Designing a minibinder against a gamma-glutamylcyclotransferase AIG2-like protein

The target is a bacterial gamma-glutamylcyclotransferase AIG2-like domain-containing protein.

Target sequence: MQRLFVYGSLGPGRPNEHLMQKIGGQWQAASLRGRLLEKGWGAGMGFPGLAIDADGEEIHGHVFVSDRLAEHWPALDEFEGSEYRRVATRVTLADGAQVDAYVYALRD

Starting binder: MSREITEVTIRYTYLVGPGELATETRRVPLKAPDRSAVRIEGGGSRAIIIPLPGDDVADMFVMAPSLEAAERLADAALREYLAQ

Predicted complex (target, then binder):
Amino acid sequence: MQRLFVYGSLGPGRPNEHLMQKIGGQWQAASLRGRLLEKGWGAGMGFPGLAIDADGEEIHGHVFVSDRLAEHWPALDEFEGSEYRRVATRVTLADGAQVDAYVYALRD
Amino acid sequence: MSREITEVTIRYTYLVGPGELATETRRVPLKAPDRSAVRIEGGGSRAIIIPLPGDDVADMFVMAPSLEAAERLADAALREYLAQ
């Protein structure tokens, strides 16, 4: 799967976008259902962590699309650290289409 | 020969007011073998060095409540990286 849903500091115009720029890819506006919690390494800086929840609120973000994600998953896993896990989910694009993407969500 | 890292690019992100962030980028030339990522966390702060595949520049991402805290954490992370 060559998609990552981004809702935090790695996103377009956000402080850590540089990492995604070095990987190289394209952004598409997207959303998923969940809850943003004041947990995770970035919460104190305005970047809460995600708990996926179909009954939750609409969380707006972007899908990063790149064939180069396959070789960079270890670096992204390292960046997010042990408070997060990379899980497969479905996200809704701006046109309403649903696609499969990974997301970094808070560990249980 | 193993890949040589020739530079660390440091991206500092820090608070300049309530809910207001600033960023700065520094480049640090160095000469070191490719090494494992380094993470230092605590007190709402984090520094992490990540060498990306196929790149001789390692990237450090720092988030801290002030520039002074960010600089101290970056120095500590760089020292740990080089000590490997």
């Amino acid at each position: 799967m060559q998609r990552l849903f981004v809702y935090g500091s790695l996103g377009p115009g956000r402080p850590n976008e540089h990492l995604m720029q070095k990987i190289g890819g394209q952004w598409q506006a997207a959303s998923l259902r969940g809850r943003l919690l004041e947990k995770g390494w970035g919460a104190g800086m305005g970047f809460p962590g995600l708990a996926i929840d179909a009954d939750g609120e609409e969380i707006h973000g972007h899908v990063f699309v790149s064939d180069r994600l396959a070789e960079h998953w270890p670096a992204l896993d390292e960046f997010e650290g042990s408070e997060y896990r990379r899980v497969a989910t479905r996200v809704t694009l701006a046109d309403g289409a649903q696609v499969d993407a990974y997301v970094y969500a808070l560990r249980d | 020969m193993s890949r040589e890292i020739t530079e660390v690019t440091i991206r500092y992100t820090y608070l300049v007011g309530p809910g207001e962030l600033a960023t700065e980028t520094r480049r640090v030339p160095l000469k070191a073998p490719d090494r494992s990522a380094v993470r230092i966390e605590g007190g709402g702060s984090r520094a992490i060095i990540i060498p990306l595949p196929g790149d001789d520049v390692a990237d450090m991402f720092v988030m801290a409540p002030s520039l002074e805290a960010a600089e101290r954490l970056a120095d500590a992370a760089l020292r740990e990286y080089l000590a490997q």

All structures and outcomes here are computed predictions, and none has been confirmed by experiment.

Trial 1. The R46I variant is assessed first, and its predicted binding is about level with that of the reference, the best design so far, here the starting binder. R46, on binder strand 4, lies against target W41 and F79 and hydrogen-bonds to the F79 backbone. Isoleucine keeps only the W41 contact, so the hydrogen bond appears dispensable. The reference retains arginine.

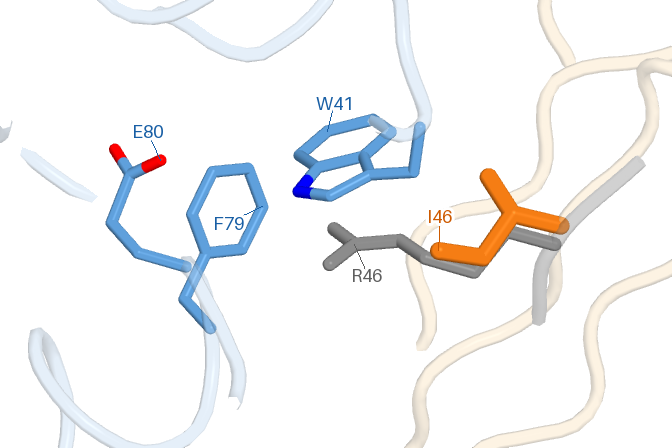
R46I beside target W41, F79 and E80, with the old side chain gray, the new one orange and target residues blue. In every panel, a dashed line is a polar contact in that particular model; only those that persist from model to model count as bonds in the text.

Trial 2. The L52Y variant is compared with the reference, and its modelled binding is judged roughly equivalent. Binder loop residue L52 touches target L19, K22 and H72, whereas tyrosine meets only K22. Binder D59 also loses its salt bridge to that lysine. The contacts do not explain why these losses cost so little. Leucine stays.

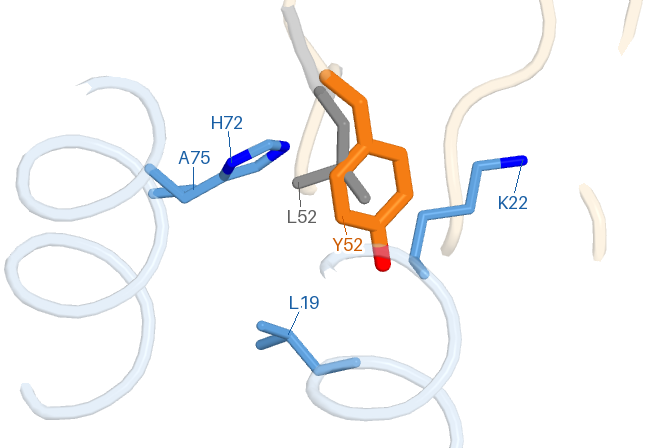
L52Y with target L19, K22, H72 and A75.

Trial 3. Predicted affinity following A64L turns out far lower. A64, on binder strand 5, only grazes target M45, and the leucine variant cannot be placed reliably on the target. With so little direct contact at stake, the larger side chain may be disturbing the binder's own packing.

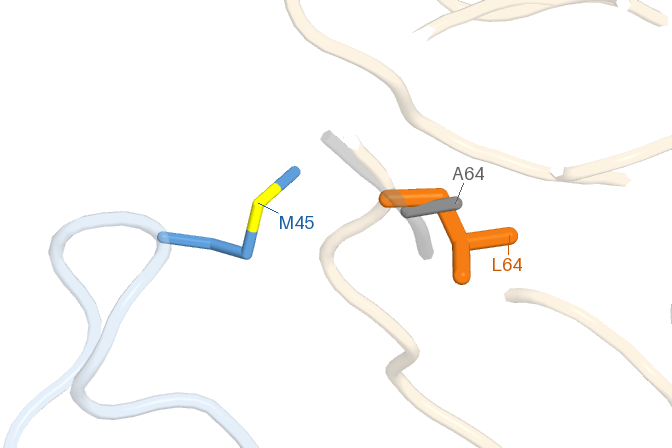
A64L near target M45, with the variant laid onto the reference pose.

Trial 4. Consider I50Q+F61L+A64L. Relative to the reference, computed affinity is sharply lowered. On binder strand 4, glutamine trades the packing of I50 against target A75 and F79 for a hydrogen bond to the A75 backbone. On strand 5, F61 spans target N16, H18, L19 and F79, while leucine reaches just H18 and F79. Binder L64 remains marginal to the interface, but A64L is damaging alone, so the cost of the other substitutions is unknown.

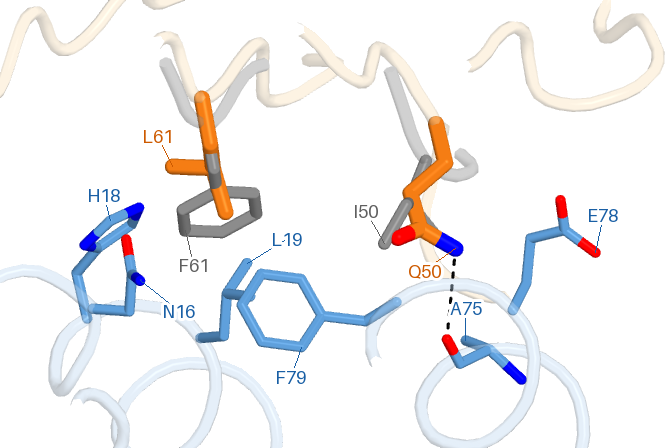
F61L and I50Q with target N16, H18, L19, A75, E78 and F79.

Trial 5. S45Y+R46K+M63L is predicted to be a setback. Binder Y45, on strand 4, gains a contact with target M45, as does binder L21. However, lysine at 46 keeps target W41 without F79, and leucine at 63, on strand 5, keeps target W41 and M45 without F47. Unbranched methionine may reach across this hydrophobic patch more easily, though the trial does not isolate it.

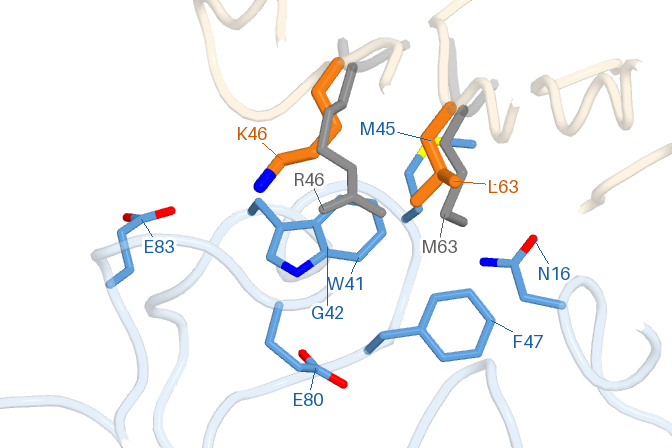
M63L and R46K with target N16, W41, G42, M45, F47, E80 and E83.

Trial 6. The variant assessed here is F61Y, and its predicted binding is stronger than that of the reference. The ring still rests against target N16, H18, L19 and F79, and the residue now also hydrogen-bonds to the L19 backbone. Tyrosine probably suits the site because its hydroxyl finds a partner without sacrificing aromatic packing. This variant becomes the reference.

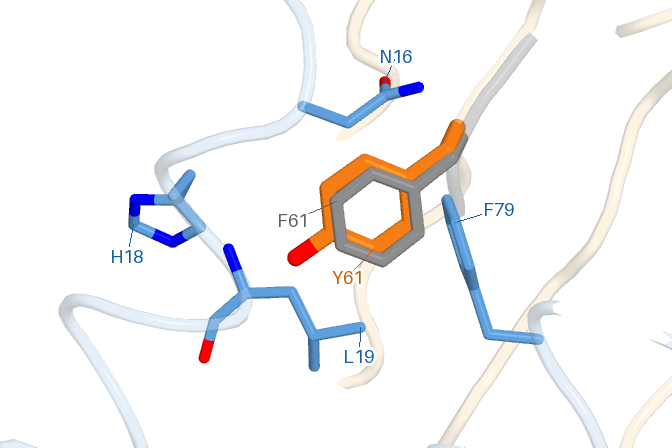
F61Y with target N16, H18, L19 and F79.

Trial 7. R46L+V57Y+Y61S is weighed against the reference, and its modelled binding is judged far worse. No dependable bound arrangement emerges, so the new contacts are unknown. Serine removes the binder's ring at 61, leucine cannot supply arginine's side-chain hydrogen bonding, and V57Y alters a strand 5 residue with a backbone hydrogen bond to target K22. Losing the ring is a plausible cause, but any of these could contribute.

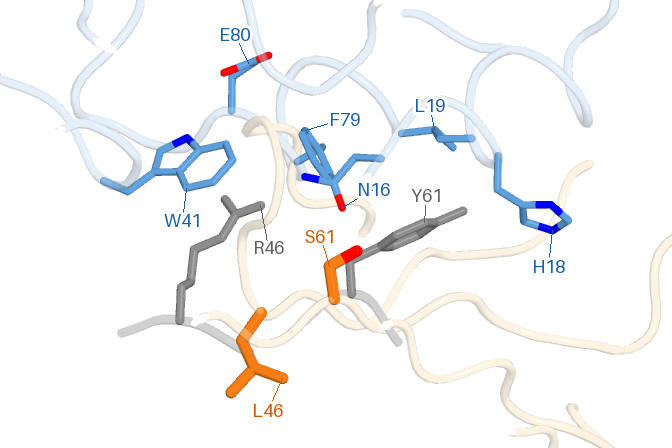
Y61S and R46L laid onto the reference pose, with target N16, H18, L19, W41, F79 and E80.

Trial 8. Computed affinity following I50V+D59E+A64M turns out much lower. Binder V50 still meets target A75 and F79, E59 keeps the salt bridge to target K22, and M64 only brushes target M45. The losses occur elsewhere, as binder L15, I48 and L52 part from target M45, E78 and H72, respectively. This would fit a disturbance spreading from added bulk at 64, although that remains an inference.

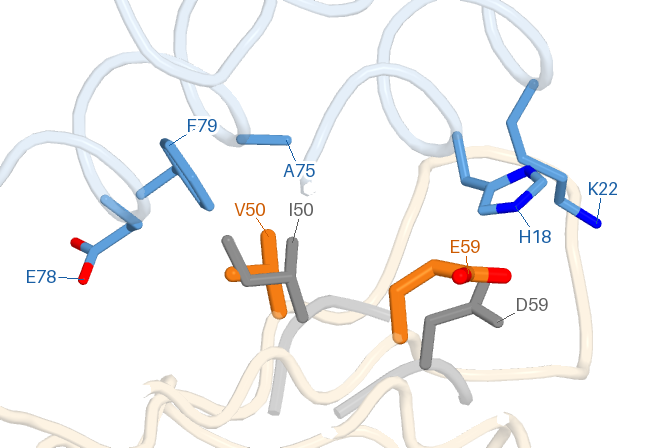
I50V and D59E with target H18, K22, A75, E78 and F79.

Trial 9. Consider A37R+R46M+Y61T. Expected affinity falls far below that of the reference. Binder loop position 37 still touches target E78, and methionine at 46 covers target W41 and F79 without the hydrogen bond. Threonine at 61 hydrogen-bonds to target H18 but gives up the ring's broad packing, and binder L52 and V57 lose their links to target L19 and K22. A small polar side chain seems a poor replacement for the ring.

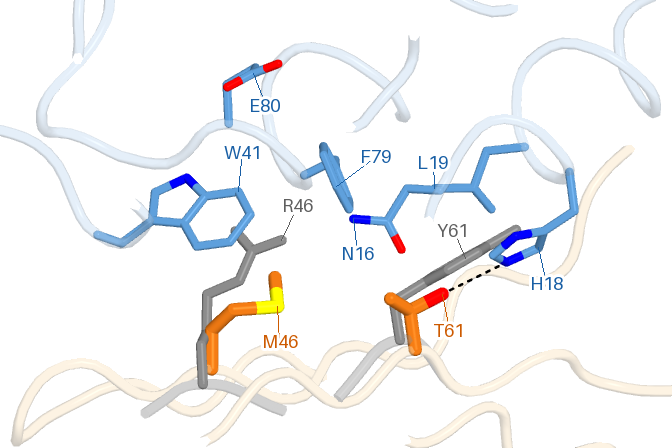
Y61T and R46M with target N16, H18, L19, W41, F79 and E80.

Trial 10. L15Y+L21I+E41A is likely a step back in predicted binding. On binder strand 1, Y15 keeps target M45 and adds a hydrogen bond to the target G44 backbone. On strand 3, alanine removes the charge of binder E41 from beside target E83, also negative. Both look helpful, but on strand 2, binder position 21 shifts from target F47 to P15. Losing F47 may outweigh the gains, which would echo trial 5.

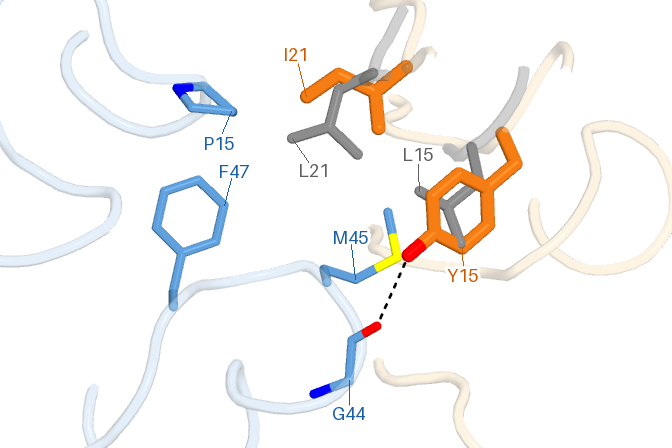
L15Y and L21I with target P15, G44, M45 and F47.

Trial 11. Here L21F+R46Q+Y61A is assessed, and its computed binding is far weaker than that of the reference. Binder F21 covers target M45 and F47, while Q46 retains only target W41. Alanine at 61 scarcely reaches target N16 and F79. New contacts from binder R11 to target P15 and binder D59 to target L19 do not compensate. The missing ring is again suspect, though position 46 changes alongside it each time.

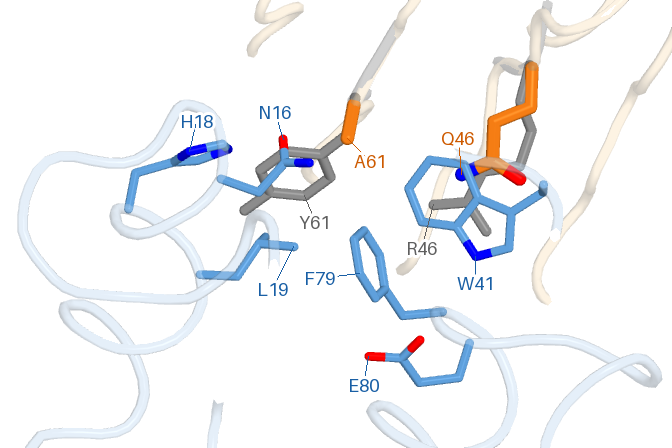
Y61A and R46Q with target N16, H18, L19, W41, F79 and E80.

Trial 12. I50L+V57T+Y61F is set against the reference, and its predicted binding is judged worse. Binder L50 reaches target L19, E78 and F79, but no longer A75. V57T gives up the backbone hydrogen bond to target K22, and Y61F loses both the hydrogen bond to target L19 and the contact with target H18. Reversing the gain of trial 6 probably explains part of the decline.

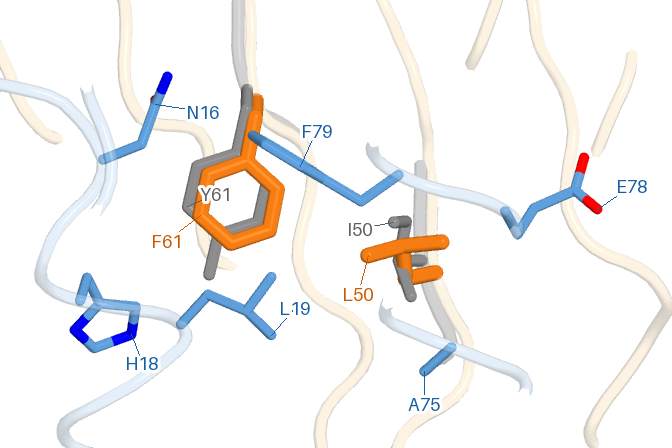
Y61F and I50L with target N16, H18, L19, A75, E78 and F79.

Trial 13. Modelled affinity following D55L turns out far lower. Binder loop residue D55 forms a salt bridge with target K22, whereas leucine finds no lasting partner. Nearby, binder L52 loses target L19 and H72, and binder V57 loses its hydrogen bond to K22. The charge pair appears to hold this whole stretch of the binder against the target.

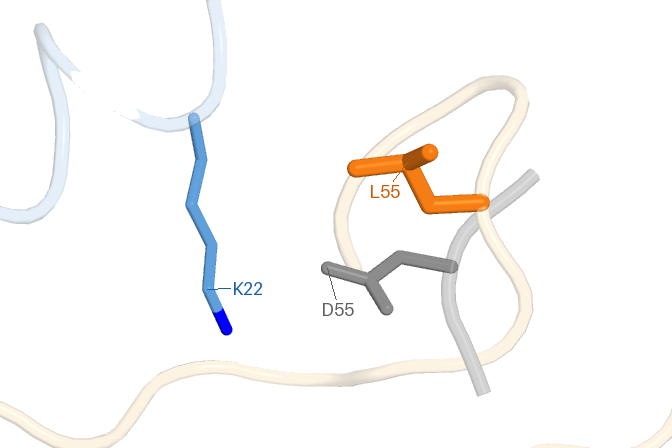
D55L with target K22.

Trial 14. Consider I50L alone. Relative to the reference, predicted affinity is raised. Leucine keeps isoleucine's contacts with target A75 and F79 and adds target L19 and E78. The two side chains are equal in size, but leucine branches farther from the backbone, which may help it bridge these helical parts of the target. The decline in trial 12 therefore probably comes from the accompanying substitutions. I50L joins F61Y in the reference.

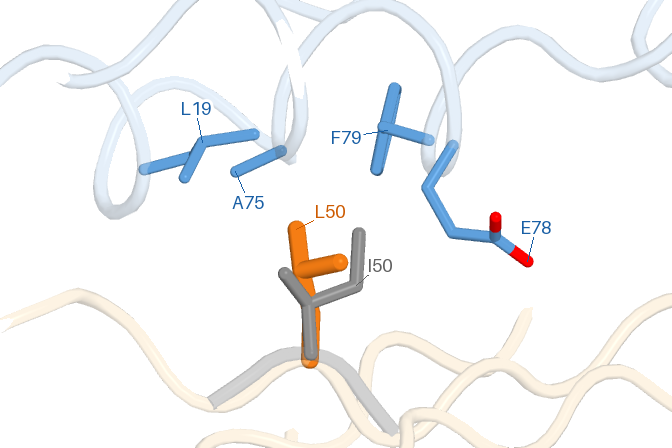
I50L with target L19, A75, E78 and F79.

Trial 15. I48F is expected to be a setback. On binder strand 4, phenylalanine touches target E78 and F79, as isoleucine does. Its neighbors fare less well: binder A37 and L50 lose target E78, and binder L52 loses target L19. The larger ring may wedge the surfaces apart.

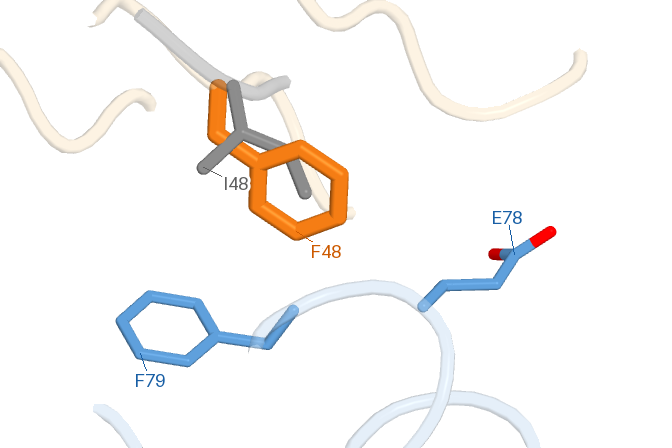
I48F with target E78 and F79.

Trial 16. The variant assessed is D34K+A37P+I48V, and its predicted binding is stronger than that of the reference. Binder loop position 34 makes no persistent target contact before or after, P37 keeps target E78, and V48 only skims target E78 and F79. Binder L21 takes over target M45 from binder L15, and binder R39 gains target G81, while binder R46 and P53 lose packing against target F79 and H72. Proline may stiffen the loop, valine may ease crowding, and lysine may complement the target's acidic residues from a distance. None can be credited separately, and all are carried forward.

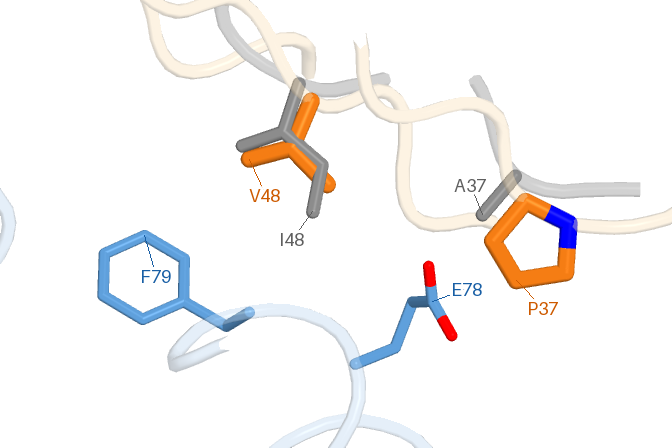
I48V and A37P with target E78 and F79.

The best design overall is D34K+A37P+I48V+I50L+F61Y. Its predicted binding is far better than that of the starting binder, and its interface is modelled with confidence.

Final binder: MSREITEVTIRYTYLVGPGELATETRRVPLKAPKRSPVRIEGGGSRAVILPLPGDDVADMYVMAPSLEAAERLADAALREYLAQ

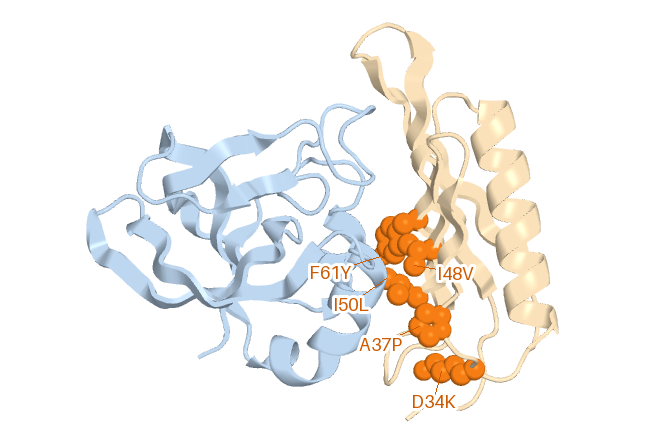
The whole final complex, with the target pale blue, the binder pale orange and side chains that differ from the start as orange spheres.

The predictions favor a binder whose strands cover target L19 and F79 with well-fitted side chains. The clearest preferences are tyrosine at binder position 61, which combines ring packing with a hydrogen bond to the target backbone, and leucine at 50. They also favor aspartate at 55 facing target K22, which binder L52, V57 and D59 also engage.

In the best design, hydrophobic binder residues L21 and M63 cover the patch formed by target W41, M45 and F47, and binder R39 pairs with target E78, although none of these is tested alone. Lysine at binder position 34, proline at 37 and valine at 48 are favored as a group. Isoleucine at 46 and tyrosine at 52 are each tolerated in the starting binder.

The predictions argue against replacing the binder's charge at 55 with a hydrophobic side chain, adding bulk at 64 or placing phenylalanine at 48. Combined substitutions also suggest avoiding small side chains at 61 and changes that give up contact with target F47.